Tuning an antibody Fv against a bacterial protein-tyrosine-phosphatase

The surface this antibody covers is a polar, acidic loop, the strand that follows it, and an aromatic patch on the last helix of a protein-tyrosine-phosphatase from Bacteroidota.

Target: MIKVLFVCSKNKWRSRTAETIFKNTAGLHVRSAGTERSAQIRLTQKLIEWAEVIFVMENKHKTRIQKTFRAALENQELVVLDIPDLYPYMDEALIKLLEDSVAYYFEEE

Starting Fv: VH: EVQLVQSGAEVKKPGESLKISCRGSGYGFNRNRIGWVRQMPGKGLEWMGIIFMYANDTRYSPSFQGQVTISADKSINTAYLQWSSLKASDTAMYYCARVEIRGSLRSNALEYWGQGTLVTVSS VL: DIQMTQSPSSLSASVGDRVTITCRASQSIGNYLNWYQQKPGKTPKLLIYAASNLQSGVPSRFSGSGSGTDFTLTISSLQPEDFATYYCQQTKRISYTSFGQGTKVEIK

Numbering is sequential along each chain, and antibody residues are always labelled heavy-chain or light-chain. The target loop spans L73 to Q76, the strand E77 to V79, and the aromatic patch Y104 to F106. All structures and outcomes here are computed, not measured at the bench.

1. Heavy-chain A55->S alters a CDR-H2 alanine that rests against target E77 and hydrogen-bonds to it through the backbone. The variant shows better predicted binding and becomes the running best. Serine keeps both contacts and adds a hydrogen bond to E77, probably the source of the gain: a hydroxyl suits a carboxylate and needs little extra room.

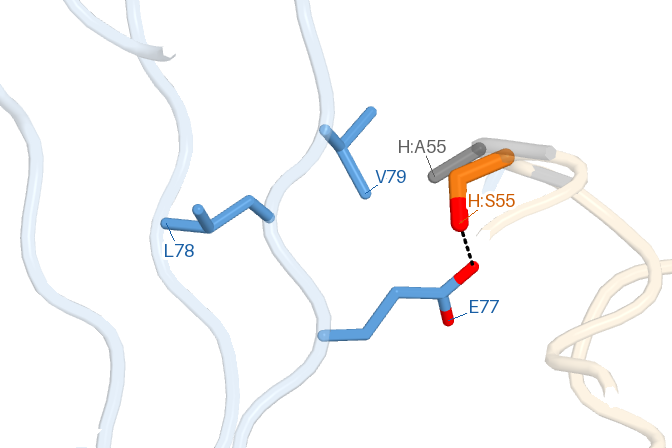
Heavy-chain A55->S beside target E77, L78 and V79, with the old side chain gray, the new one orange and target residues blue. The close-ups each come from a single predicted structure, whose polar contacts are dashed; the text goes by what most predictions agree on, which may be fewer bonds.

2. Heavy-chain Y27->R, Y54->P and S55->P come together. The first position has no steady contact, the second packs against target V79, Y104 and Y105, and the third holds E77. The interface is predicted to bind far worse, and no reliable pose emerges. Consecutive prolines remove a ring, a hydroxyl and backbone NH groups, which could disrupt CDR-H2, though the three effects cannot be separated.

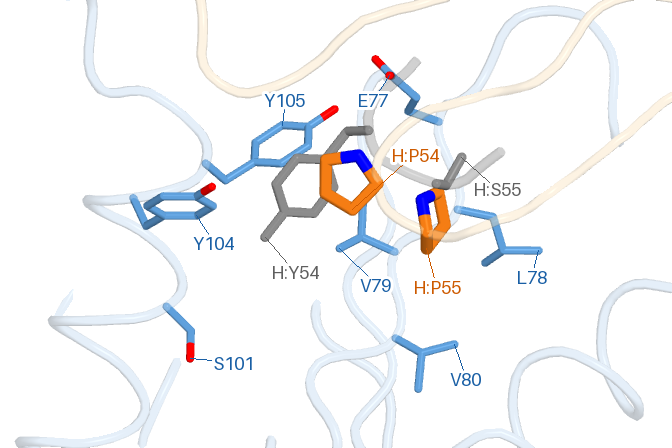
Heavy-chain Y54->P and S55->P near target E77, V79, Y104 and Y105.

3. In CDR-L3, light-chain R93->K replaces an arginine that packs and forms a salt bridge with target E74, while light-chain Y96->S replaces a tyrosine that now has no steady contact. Carrying both, the binder improves in predicted binding and takes over as the running best. Lysine keeps the packing without the salt bridge, and serine just grazes E74. The contacts do not explain the gain, though less bulk might help the loop settle.

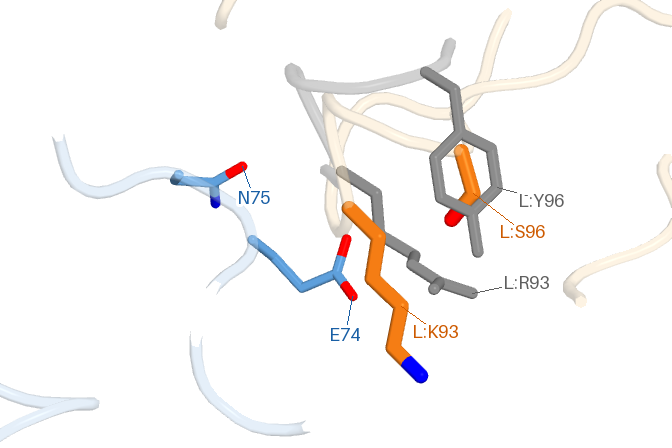
Light-chain R93->K and Y96->S by target E74 and N75.

4. Next are heavy-chain D57->E, G103->I and R106->N. The aspartate brushes target Q66, the glycine has no steady partner, and the arginine forms a salt bridge with E52. The set appears to impair predicted binding and is dropped. Glutamate gains a salt bridge to K62 and hydrogen bonds to Q66 and the L78 backbone, asparagine hydrogen-bonds to E52, and isoleucine finds no partner. Losing the E52 salt bridge, a heavy-chain R59 bond to the E74 backbone, or glycine's flexibility may outweigh the additions.

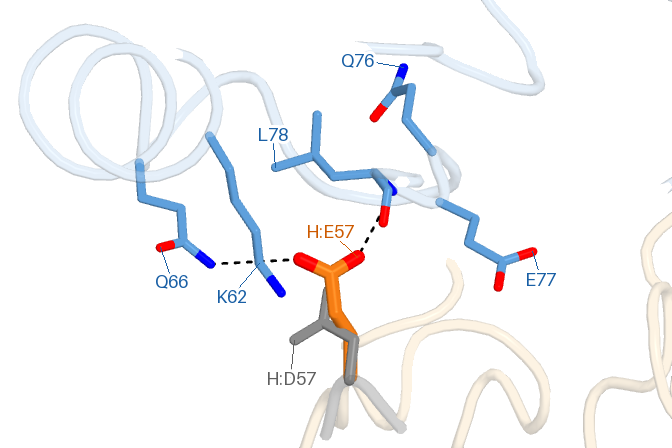
Heavy-chain D57->E with target K62, Q66 and L78.

5. Heavy-chain N30->T, R31->M and Y54->L all face the aromatic patch. The asparagine bonds to the target Y104 backbone and touches Y105, the arginine lies against Y105 and F106, and the tyrosine contacts V79, Y104 and Y105. Benchmarked against the running best, this design ranks far lower for predicted binding. It cannot be placed with confidence, perhaps because three contacts with one patch change at once.

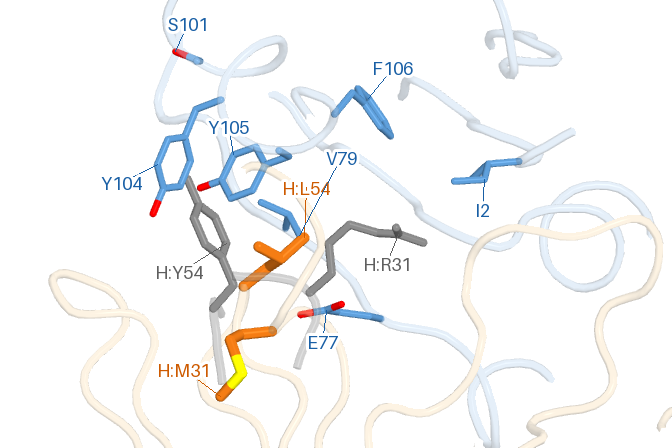
Heavy-chain Y54->L and R31->M facing target V79, Y104, Y105 and F106.

6. Consider heavy-chain G103->I with S107->T, at CDR-H3 positions that have no steady target contact. Predicted affinity is greatly lowered. Isoleucine reaches target I2, threonine stays out of contact, and heavy-chain N108 gains a hydrogen bond to N75, none of which explains the loss. Two beta-branched residues may restrict the shape of the loop.

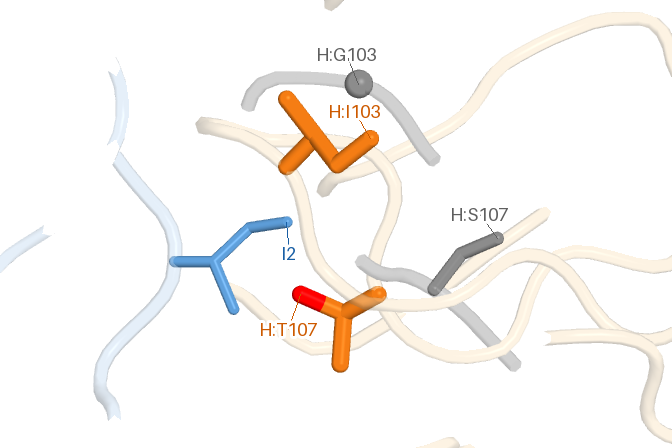
Heavy-chain G103->I and S107->T, shown with target I2.

7. Heavy-chain R33->W swaps a CDR-H1 arginine that only skims target E52, N75 and E77. The variant shows poorer predicted binding. Tryptophan packs against Q76 and E77 and hydrogen-bonds to E77, but heavy-chain S55 loses both its bonds to E77 and heavy-chain F52 leaves Q76. Despite new contacts elsewhere, the large ring seems to displace a better arrangement.

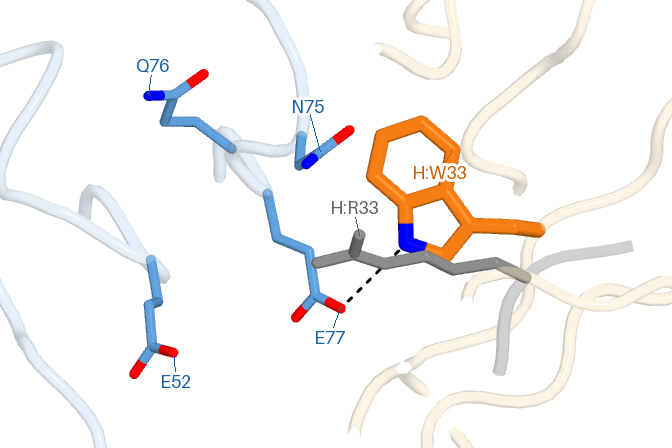
Heavy-chain R33->W among target E52, N75, Q76 and E77.

8. Heavy-chain Y54->L is now tested alone, replacing the ring that lies against target V79, Y104 and Y105. The interface is predicted to bind far worse, with no trustworthy pose. Hydrophobicity alone is evidently insufficient, and a broad aromatic side chain probably fits the target's tyrosines better. This substitution could by itself account for design 5.

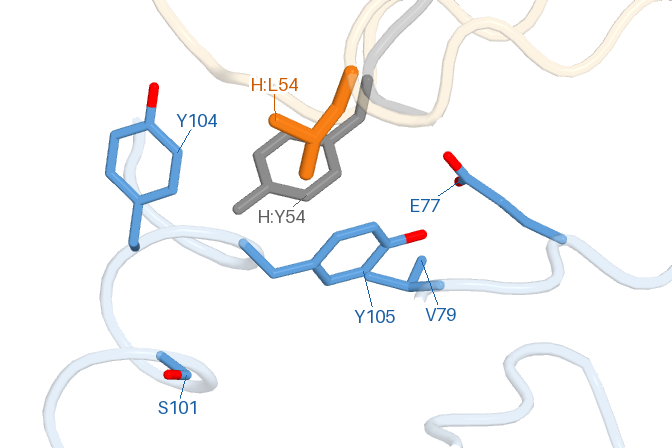
Heavy-chain Y54->L beside target V79, Y104 and Y105.

9. Heavy-chain Y54->G and S55->G remove the side chains meeting the aromatic patch and target E77, and heavy-chain N108->D changes a residue that grazes N75. Carrying these, the binder is severely impaired in predicted binding and has no dependable pose. The missing tyrosine is a likely cause, although a floppier CDR-H2 or added negative charge near an acidic loop could contribute.

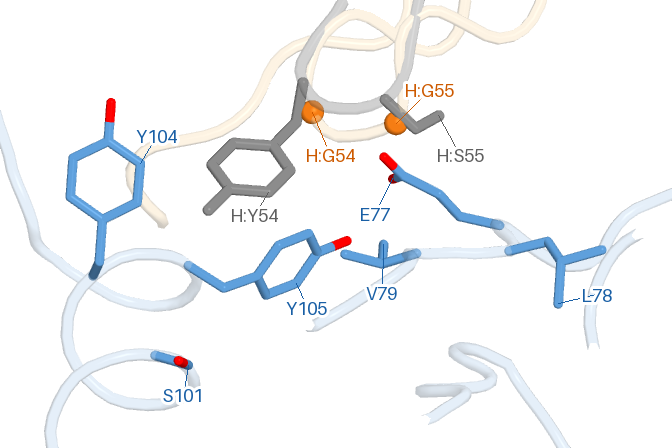
Heavy-chain Y54->G and S55->G near target E77, V79, Y104 and Y105.

10. Heavy-chain G26->E, N30->Y and R31->Y rework CDR-H1. The glycine has no steady contact, while the other two engage target Y104, Y105 and F106. The combination appears to impair predicted binding. The pose shifts, and of the new residues only heavy-chain Y30 even brushes the target, at I2. Heavy-chain F29 picks up I2, V53 and Y105, but heavy-chain Y54 loses V79 and Y104, suggesting that the new placement sacrifices more useful packing.

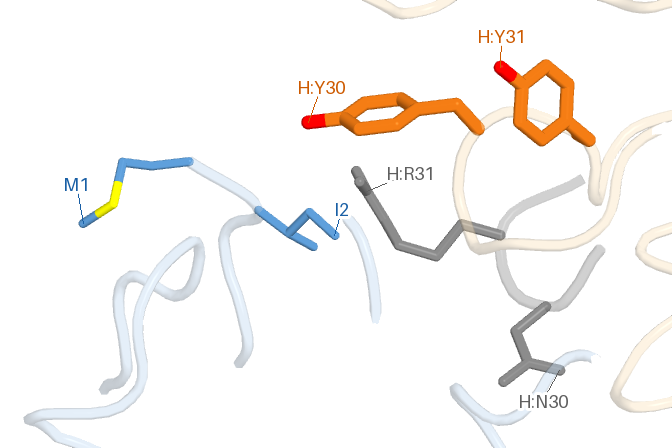
Heavy-chain N30->Y and R31->Y near target M1 and I2, with the old binder laid onto the new pose.

11. Heavy-chain R33->Y accompanies light-chain I94->V and S96->N. The arginine lightly touches target E52, N75 and E77, the isoleucine packs and backbone-bonds with N75, and the serine grazes E74. This design ranks far below the running best for predicted binding. Valine keeps the N75 contacts, the other two have no steady partner, and heavy-chain R59 loses its E74 backbone bond. These modest changes leave the size of the drop unexplained.

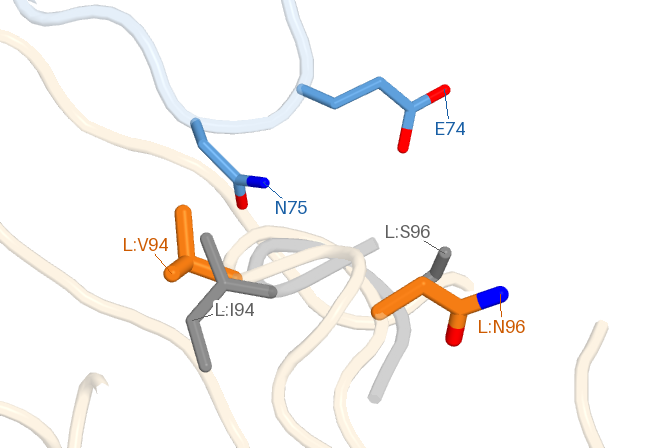
Light-chain I94->V and S96->N by target E74 and N75.

12. Consider heavy-chain R31->I, where arginine lies against target Y105 and F106. Predicted affinity is lowered. Isoleucine touches the same rings, and heavy-chain R33 gains a bond to the E52 backbone, so the contacts offer no clear reason. Arginine's positive charge may suit these aromatics and the acidic tail just beyond them.

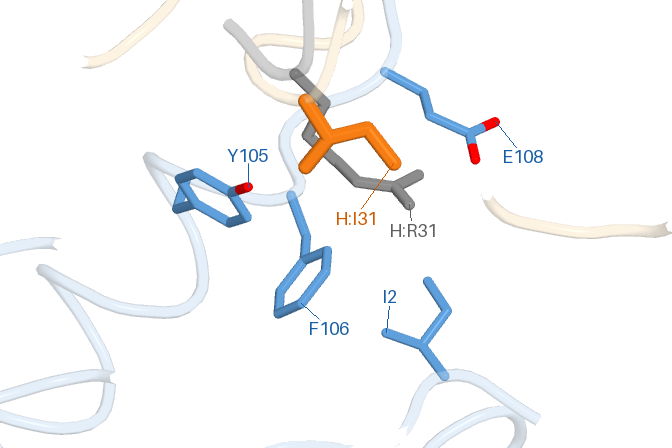
Heavy-chain R31->I with target Y105, F106 and E108.

13. Heavy-chain R106->N and N108->R are combined with light-chain I94->L. The arginine forms a salt bridge with target E52, the asparagine grazes N75, and the isoleucine packs and backbone-bonds with N75. The variant shows better predicted binding and becomes the running best. Heavy-chain N106 hardly reaches E52, but heavy-chain R108 packs and hydrogen-bonds with N75, and leucine preserves the isoleucine's contacts. Light-chain S95 gains hydrogen bonds with E74, while heavy-chain R59 loses its bond there. A closer grip on the target loop plausibly explains the gain, though no single substitution can be credited.

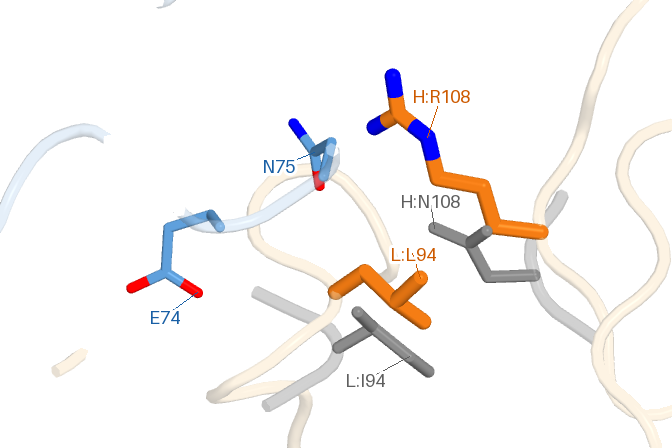
Light-chain I94->L and heavy-chain N108->R around target E74 and N75.

14. Heavy-chain N106->G removes a faint contact with target E52, and light-chain L94->I restores the original residue against N75. The interface is predicted to bind far worse. Glycine has no steady contact, and isoleucine makes the same contacts as leucine. A looser CDR-H3 or a subtly poorer fit at N75 is possible, but the contacts do not settle it.

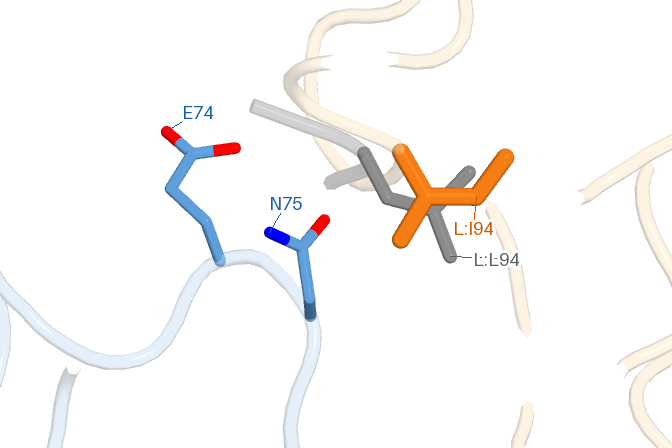
Light-chain L94->I next to target E74 and N75.

15. Heavy-chain R59->V replaces an arginine that packs on target L73 and bonds to the L73 and Q76 backbone. Light-chain K92->H changes a residue whose backbone bonds to N75. Carrying both, the binder is strongly impaired in predicted binding. Valine loses contact, histidine only skims N75, and heavy-chain R108 and light-chain S95 lose bonds to N75 and E74. The hold on the target loop seems to unravel, and new bonds to K62, L78 and E52 do not compensate.

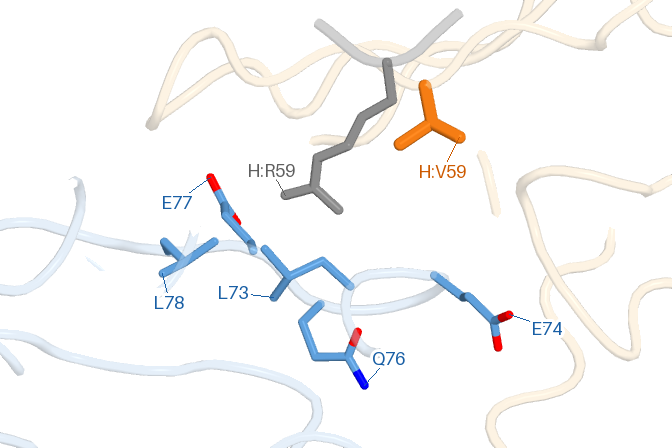
Heavy-chain R59->V near target L73, E74 and Q76.

The overall best is design 13, carrying heavy-chain A55->S, R106->N and N108->R with light-chain R93->K, I94->L and Y96->S. Its predicted binding is far better than that of the start, with moderate confidence in the modelled interface.

Final Fv: VH: EVQLVQSGAEVKKPGESLKISCRGSGYGFNRNRIGWVRQMPGKGLEWMGIIFMYSNDTRYSPSFQGQVTISADKSINTAYLQWSSLKASDTAMYYCARVEIRGSLNSRALEYWGQGTLVTVSS VL: DIQMTQSPSSLSASVGDRVTITCRASQSIGNYLNWYQQKPGKTPKLLIYAASNLQSGVPSRFSGSGSGTDFTLTISSLQPEDFATYYCQQTKKLSSTSFGQGTKVEIK

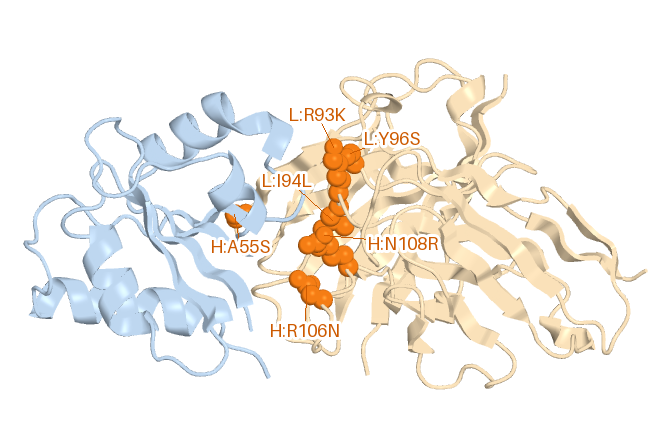
The final complex, with the target pale blue, the binder pale orange and side chains that differ from the start as orange spheres.

So what does this target want? At the aromatic patch, the predictions favor tyrosine at heavy-chain 54 and arginine at heavy-chain 31, with heavy-chain N30 bonding to the target Y104 backbone. At target E77 they favor a small hydrogen-bond donor, serine at heavy-chain 55. Around the L73 to Q76 loop they favor long donors, arginine at heavy-chain 59 and 108, and a CDR-L3 that meets E74 and N75 through its backbone, a leucine and two serines, although this evidence comes from grouped substitutions.

The predictions argue against losing the heavy-chain 54 ring, placing bulky aromatics at heavy-chain 33, or putting isoleucine in place of heavy-chain G103, the last tested only in combinations. They also show no consistent reward for salt bridges to target E74, E52 or K62, so new contacts are best judged by whether the hold on the loop, strand and aromatic patch survives.